# Fitting a nanobody to the endoribonuclease YbeY

This site on YbeY, an endoribonuclease from Planctomycetota, poses a problem of mixed chemistry. Greasy side chains lie among glutamates and lysines on its helices and loops, so a binder has to cover hydrophobic surface without stranding the neighboring charges.

The target sequence: MLMKKNRKIVITNEQSHVEIIPSQIKKALELIPELDNFRLSIVYVDDAEISTFNERYLKHTGPTDVLSFPISSKEGELIVSAETALREATERKIDVQGEILLYTFHGVLHLLGYDDHSDEEYKEMHAIEKKLLEQLGYTWSWDD

The starting nanobody: EVQLVESGGGLVQAGGSLRLSCVASGITLSTIRPAWYRQPPGNERDWVATIVKGSTEYADSVKGRFTVSRDNAKNTLYLQMNSLEPEDTATYYCWDLLNLIWGQGTLVTVSS

Backbone model:
């Protein structure tokens, strides 16, 4: 008996710096079949709110682009700073919607067991992220 | 150019066995996290099996009947399918997240 696809993506917007387009984000995530049986919650927030989560749960100070919270092998949560995305996209003169997707993909790859602590792992994650964005029509240079 | 090419599909009676192959070119299979997916006729694709760093995982519906493996010398991923059931009828694909690439698929039809 074949198991039915059990993908569930819940998107919550808690900020007004960047327009969040849930249908665009959900469609972008369809490029990743590893999410087919995954329950994913994504919350888009400002720098102040992500800093609160970063300090409270990860014991780090200051804002960051994305935080990933695995719940199980098939369930996780992302907190994404749209304010950080706006600042970085403005500074680099690129499309902010692409930056939002970059942080979202980055968080998803962490939930799927990718890491960016070693140089090789970092390059692997960025290669995937670049290819995902290119398939969606975004192209730019990453200075990593 | 990176390619994944599946083969080994065909018509088989229930209770029979098939071995599918996925040959990779342009990339070394041992450096990626390959997986098998299947798409039953008229239905959504469904995960079958994954091999990651020597560890294997299977969908509940195929555990004990299917075995994923690889041959690094031949740059080939295998799916050994035993005790086939009509519900296993699908087009089988191999997938690589690192390169975001699907194979073309190979059709498996299990008759009762």

Numbering runs sequentially along each chain and follows no antibody scheme. Every structure and outcome here is a model's prediction, plausible but never checked by experiment.

## Step 1: P34S + L100F

The binder's P34, in CDR1, had no steady target contact, while its L100, in CDR3, lay against target K131, L132 and Q135. Looking at P34S + L100F, the predicted binding verdict was favorable, and the pair became the best design so far.

F100 reached target L31 in place of K131. S34 still made no steady contact, but nearby, binder S30 gained a hydrogen bond to target E124, and binder I32 settled against target Y114 and E121. Removing proline may have let CDR1 reseat, though this step could not separate the two substitutions.

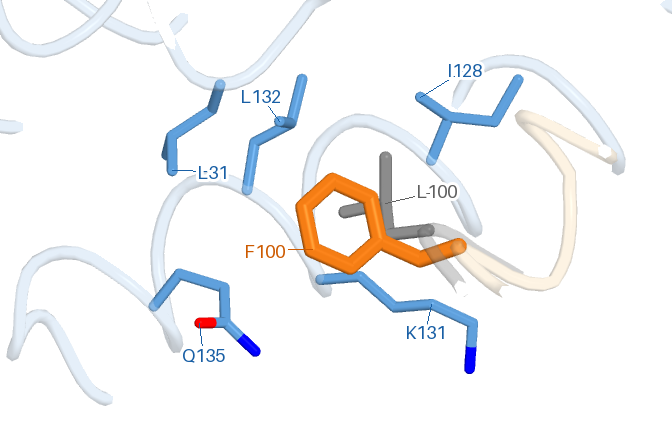
L100F beside target L31, K131, L132 and Q135, with the old side chain gray, the new one orange and target residues blue. In every panel, a dashed line is a polar contact in that particular model; the description keeps to bonds found in a majority of the models.

## Step 2: W95V + N99Y

In CDR3, W95 rested on target P33 and hydrogen-bonded to target E34, while N99 only grazed target K131. In the W95V + N99Y variant, the binder's predicted hold was much weaker.

The model could not place it reliably. Valine lacks tryptophan's broad ring and its NH donor, a plausible cost, although the tyrosine may have contributed.

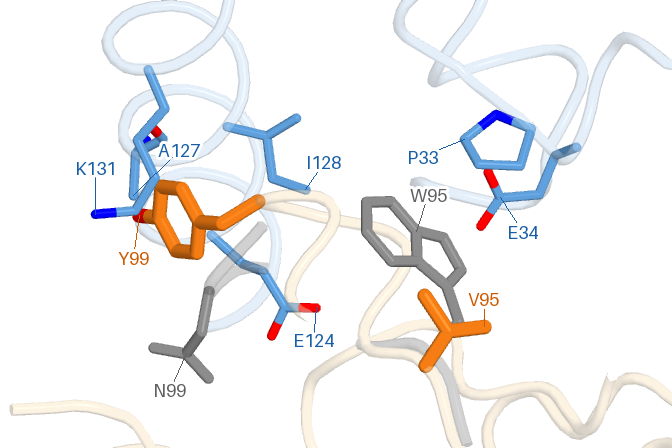
W95V + N99Y laid onto the earlier pose, near target P33, E34 and K131.

## Step 3: I32F + E57S

The binder's I32 sat against target Y114, E121 and E124, and its E57, in CDR2, brushed target S73. With I32F + E57S applied, predicted binding went down sharply.

No dependable pose emerged. A rigid ring may not fit where isoleucine did, but either substitution could have been responsible.

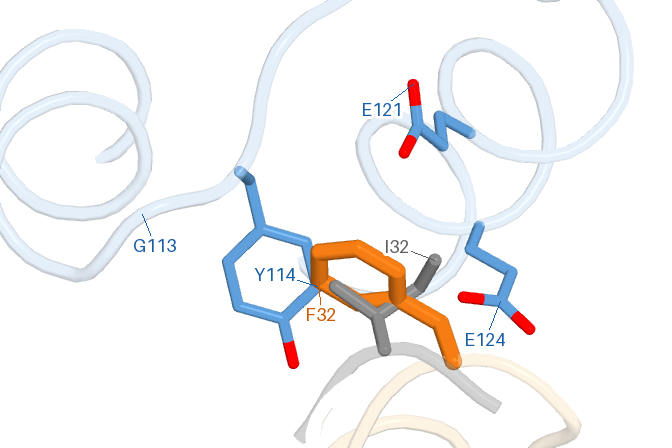
I32F with target Y114, E121 and E124.

## Step 4: R33K

In CDR1, R33 lay along target E34, L112 and Y114 and hydrogen-bonded to the L112 backbone. The takeaway for R33K was that modelled binding deteriorated badly.

The binder's placement became uncertain even though the charge was kept. Arginine's reach and flat, hydrogen-bonding guanidinium group probably mattered beyond charge alone.

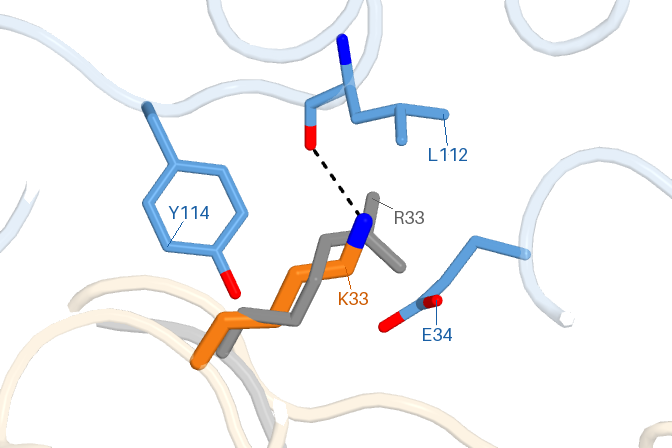
R33K with target E34, L112 and Y114.

## Step 5: V52G + F100N

V52, in CDR2, skimmed target L112 and G113, while binder F100 covered target L31, L132 and Q135. For V52G + F100N, computed binding fell steeply.

The model found no convincing arrangement. Both substitutions removed hydrophobic surface near target leucines, so either could explain the loss.

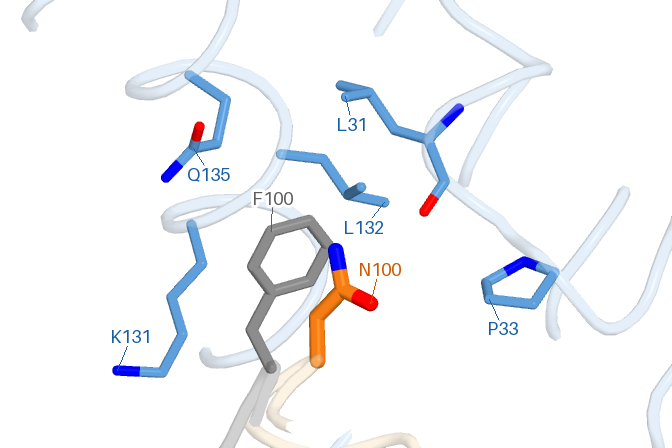
F100N laid onto the earlier pose, near target L31, K131, L132 and Q135.

## Step 6: S30D + R33F

Binder S30 hydrogen-bonded to target E124, and binder R33 held its place against target E34, L112 and Y114. S30D + R33F seemed to hurt predicted binding severely.

The complex had no trustworthy pose. Aspartate would bring a negative charge up to a glutamate, and phenylalanine cannot donate arginine's hydrogen bond, giving two possible causes.

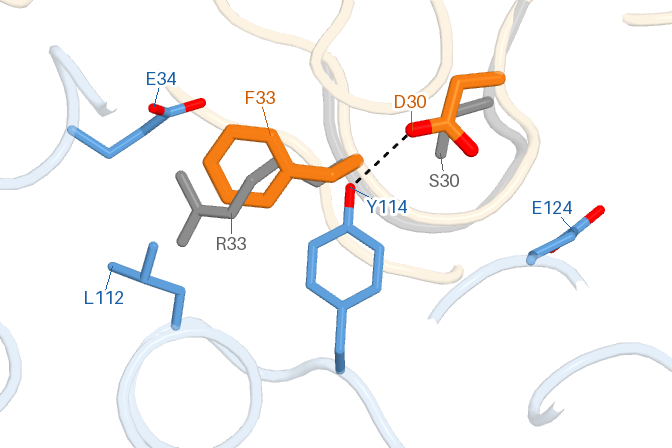
S30D + R33F with target E34, L112, Y114 and E124.

## Step 7: F100Y

The ring of binder F100 lay on target L31, L132 and Q135. Looking at F100Y, the predicted verdict was strongly unfavorable.

One added hydroxyl left the model unsure where the binder belonged. The leucine-lined patch may have offered that group neither room nor a good partner.

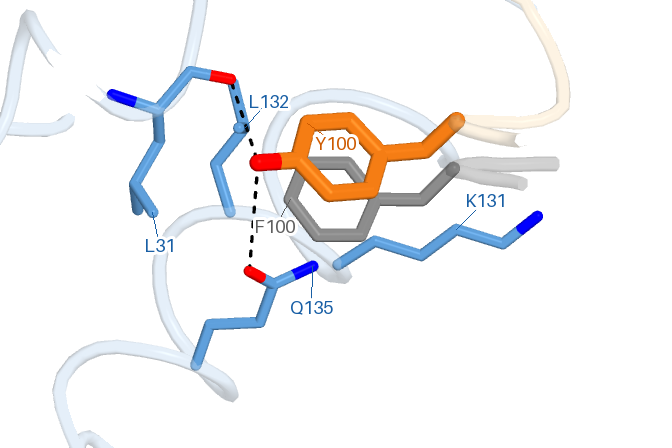
F100Y with target L31, K131, L132 and Q135.

## Step 8: V52I

Binder V52 made only glancing contact with target L112 and G113. In the V52I variant, the modelled hold was stronger, and this became the best design so far.

I52 fitted against target G113. Glycine leaves its backbone exposed, and the extra carbon probably helped close a small gap there.

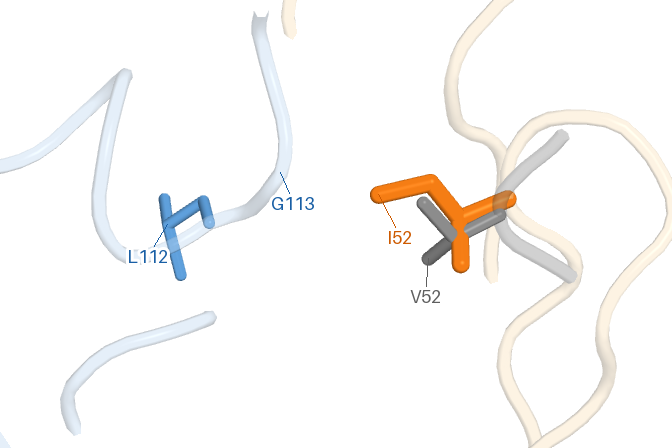
V52I with target L112 and G113.

## Step 9: I32T

Binder I32 was nestled against target Y114, E121 and E124. With I32T applied, expected binding dropped a long way.

T32 kept target Y114 and gained a hydrogen bond to E124, but lost the packing against both glutamates. An exposed hydrogen bond competes with water, and this one apparently could not replace isoleucine's nonpolar fit.

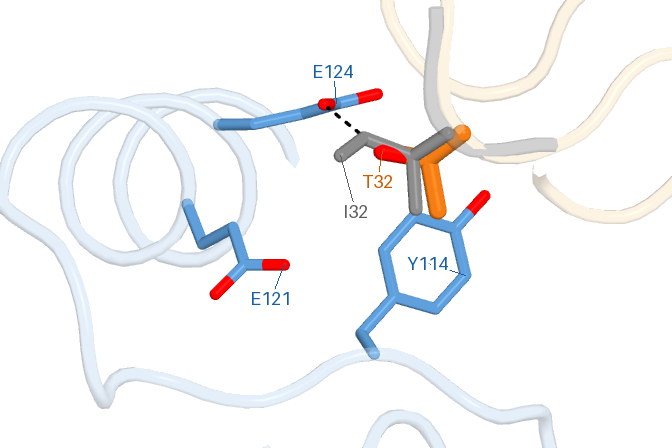
I32T with target Y114, E121 and E124.

## Step 10: T31Y + F100A

T31, in CDR1, hydrogen-bonded to target E120, while binder F100 now touched target L31, K131, L132 and Q135. The takeaway for T31Y + F100A was a large decline in predicted binding.

No reliable complex was modelled. Tyrosine may be too long to keep threonine's bond, and alanine too short to cover the leucines, but their effects could not be told apart.

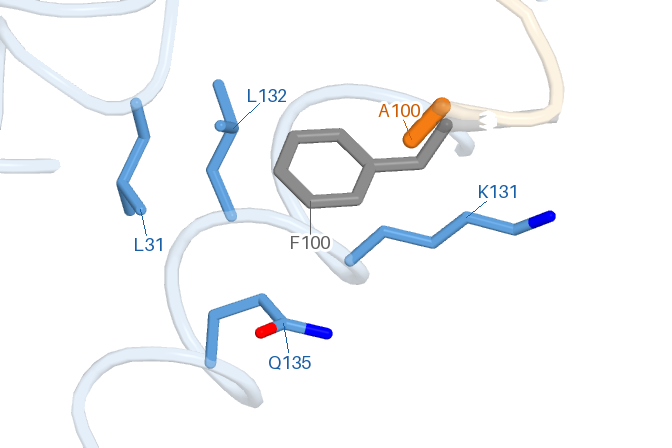
F100A laid onto the earlier pose, near target L31, K131, L132 and Q135.

## Step 11: L98G

L98, in CDR3, leaned on target E124. With L98G, computed binding stayed roughly put, and the leucine was retained.

G98 only brushed target Y114, E124 and I128. Binder K53 also lost its packing against target E121, as did binder F100 against target L31. That so little changed overall suggests the side chain at 98 carried little of the interface.

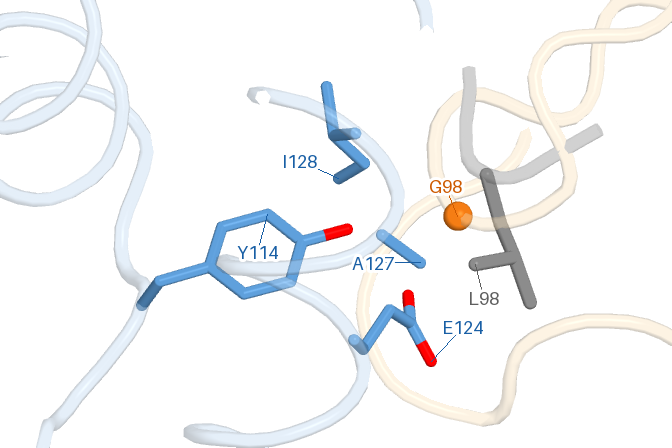
L98G with target Y114, E124, A127 and I128.

## Step 12: F100L

Binder F100 spanned target L31, K131, L132 and Q135, and this substitution restored the starting residue. F100L seemed to help predicted binding, giving a new best design so far.

L100 touched only target K131 and L132, while framework R45 gained a salt bridge to target D36 and moved near the like-charged target R7. These contacts do not clearly explain the gain, though leucine may have let the whole binder sit better. The result also suggests that P34S drove the improvement in step 1, although it was never tried alone.

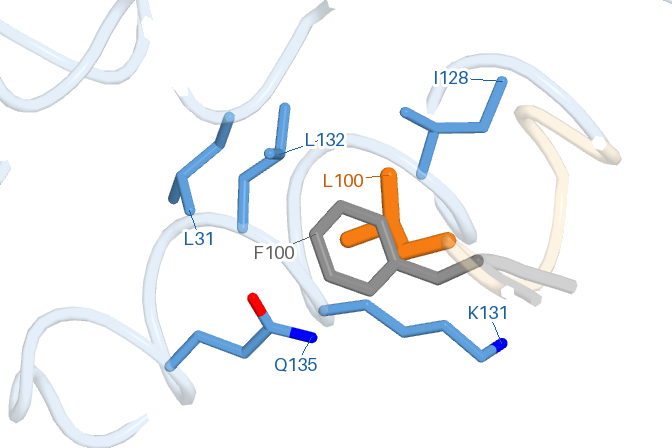
F100L with target L31, K131, L132 and Q135.

## Step 13: I32R

Binder I32 still lay among target Y114, E121 and E124. Looking at I32R, the modelled verdict was heavily unfavorable.

R32 kept target Y114 and formed a salt bridge with E124. However, three binder hydrogen bonds disappeared: S30 to target E124, T31 to target E120, and K53 to the target G113 backbone. The long side chain probably disturbed its neighbors by more than the salt bridge repaid.

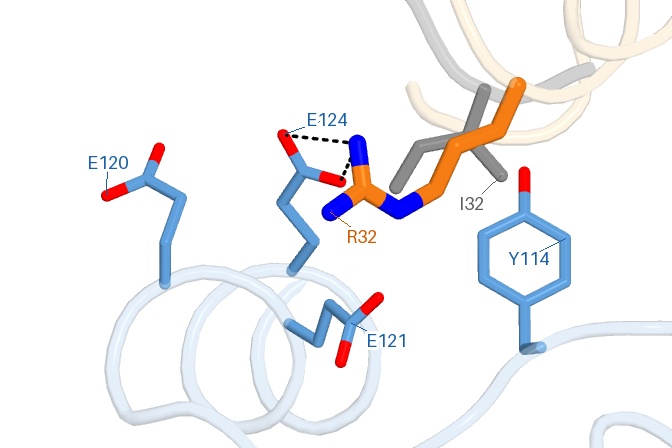
I32R with target Y114, E120, E121 and E124.

## Step 14: E57R

Binder E57 had just a faint contact with target S73. In the E57R variant, the predicted hold was far weaker.

R57 grazed the same serine, and binder R45 traded one like-charged neighbor, target R7, for another, K5. The contacts leave this loss unexplained.

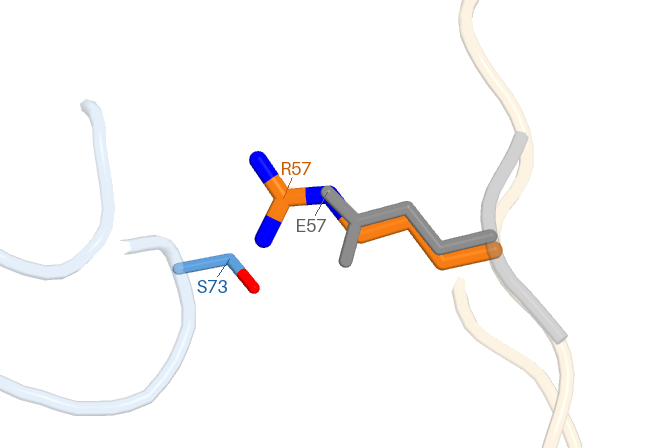
E57R with target S73.

## Step 15: W95L

Binder W95 covered target P33 and E34 and donated a hydrogen bond to the glutamate. With W95L applied, computed binding went down substantially.

L95 kept only target P33, and binder L97 lost touch with target E34 as well. Hydrophobicity alone seemed insufficient here, probably because tryptophan served both the proline and the acid.

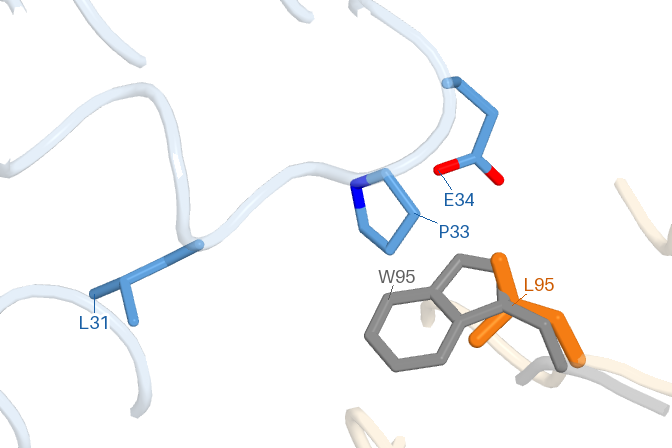
W95L with target L31, P33 and E34.

## Step 16: R33S + L97Y

Binder R33 contacted target E34, L112 and Y114, while L97, in CDR3, lay against target E34, Y114 and I128. The takeaway for R33S + L97Y was that predicted binding deteriorated greatly.

The model settled on no credible pose. Losing arginine could have been enough, given step 4, so the tyrosine's own effect remained unknown.

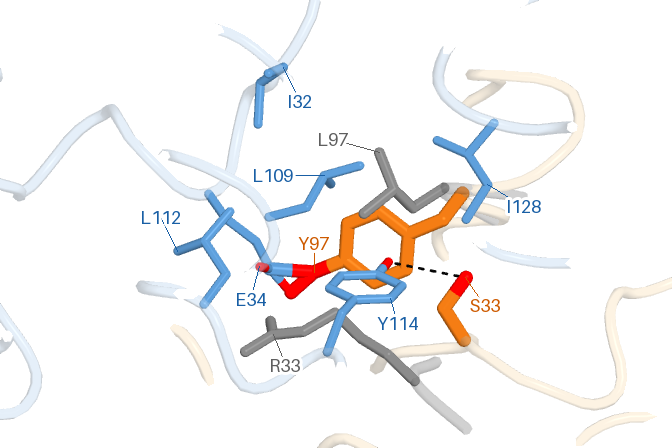
R33S + L97Y with target E34, L112, Y114 and I128.

## Step 17: R33H

Alongside its packing against target E34, L112 and Y114, binder R33 hydrogen-bonded to the L112 backbone. For R33H, expected binding fell a great deal.

H33 stayed against target E34 and Y114 but lost L112 and the hydrogen bond. Histidine was probably too short, and a new contact between framework D46 and target M3 did not compensate.

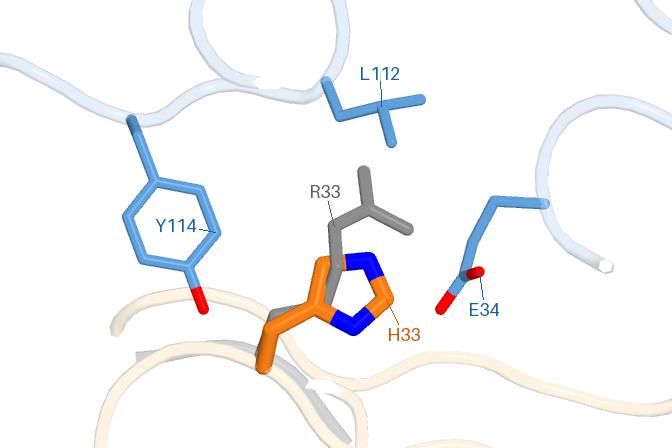
R33H with target E34, L112 and Y114.

## Step 18: S30N + I52L

Binder S30 hydrogen-bonded to target E124, while binder I52, in this design, only skimmed target L112 and G113. S30N + I52L seemed to hurt modelled binding badly.

The binder could not be positioned with confidence. Asparagine's extra length or leucine's different branching may have spoiled a close fit, but neither was tested alone.

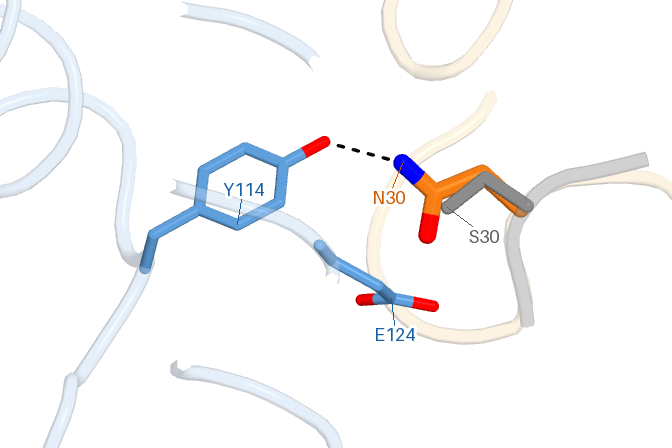
S30N with target Y114 and E124.

## What this target wants

The best design overall came from step 12 and differed from the start only by P34S + V52I. It had a confidently modelled interface and was predicted to bind far better than the starting nanobody.

Its sequence: EVQLVESGGGLVQAGGSLRLSCVASGITLSTIRSAWYRQPPGNERDWVATIIKGSTEYADSVKGRFTVSRDNAKNTLYLQMNSLEPEDTATYYCWDLLNLIWGQGTLVTVSS

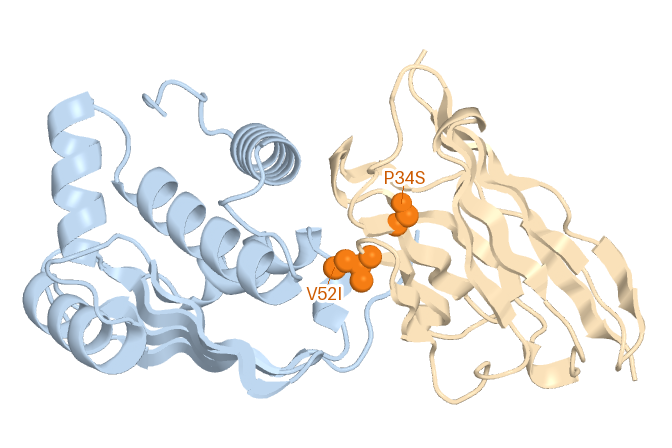
The final complex, with the target pale blue, the binder pale orange and side chains that differ from the start as orange spheres.

The predictions favor three binder residues most clearly: isoleucine at 32 against target Y114 and its neighboring glutamates, arginine at 33 reaching the target L112 backbone, and tryptophan at 95 serving target P33 and E34. They also prefer isoleucine to valine at 52, leucine to the aromatics tried at 100, and, less directly, serine to proline at 34. Position 98 appears tolerant, whereas glutamate at 57 fared much better than arginine for unclear reasons.

Other contacts supported the modelled interface without being tested singly. The small hydroxyl side chains of binder S30 and T31 bonded to target E124 and E120, binder K53 paired with target E121, and binder L97 lay against target Y114 and I128. In the framework, Y37, R45 and W102 surrounded target P33, while R45 and D46 formed salt bridges with target D36 and K5.

The predictions argue against trading a snug nonpolar fit for one new hydrogen bond or salt bridge, and against assuming that a similar residue will do. Lysine for arginine at 33 and tyrosine for phenylalanine at 100 both looked conservative, yet each brought a large predicted loss.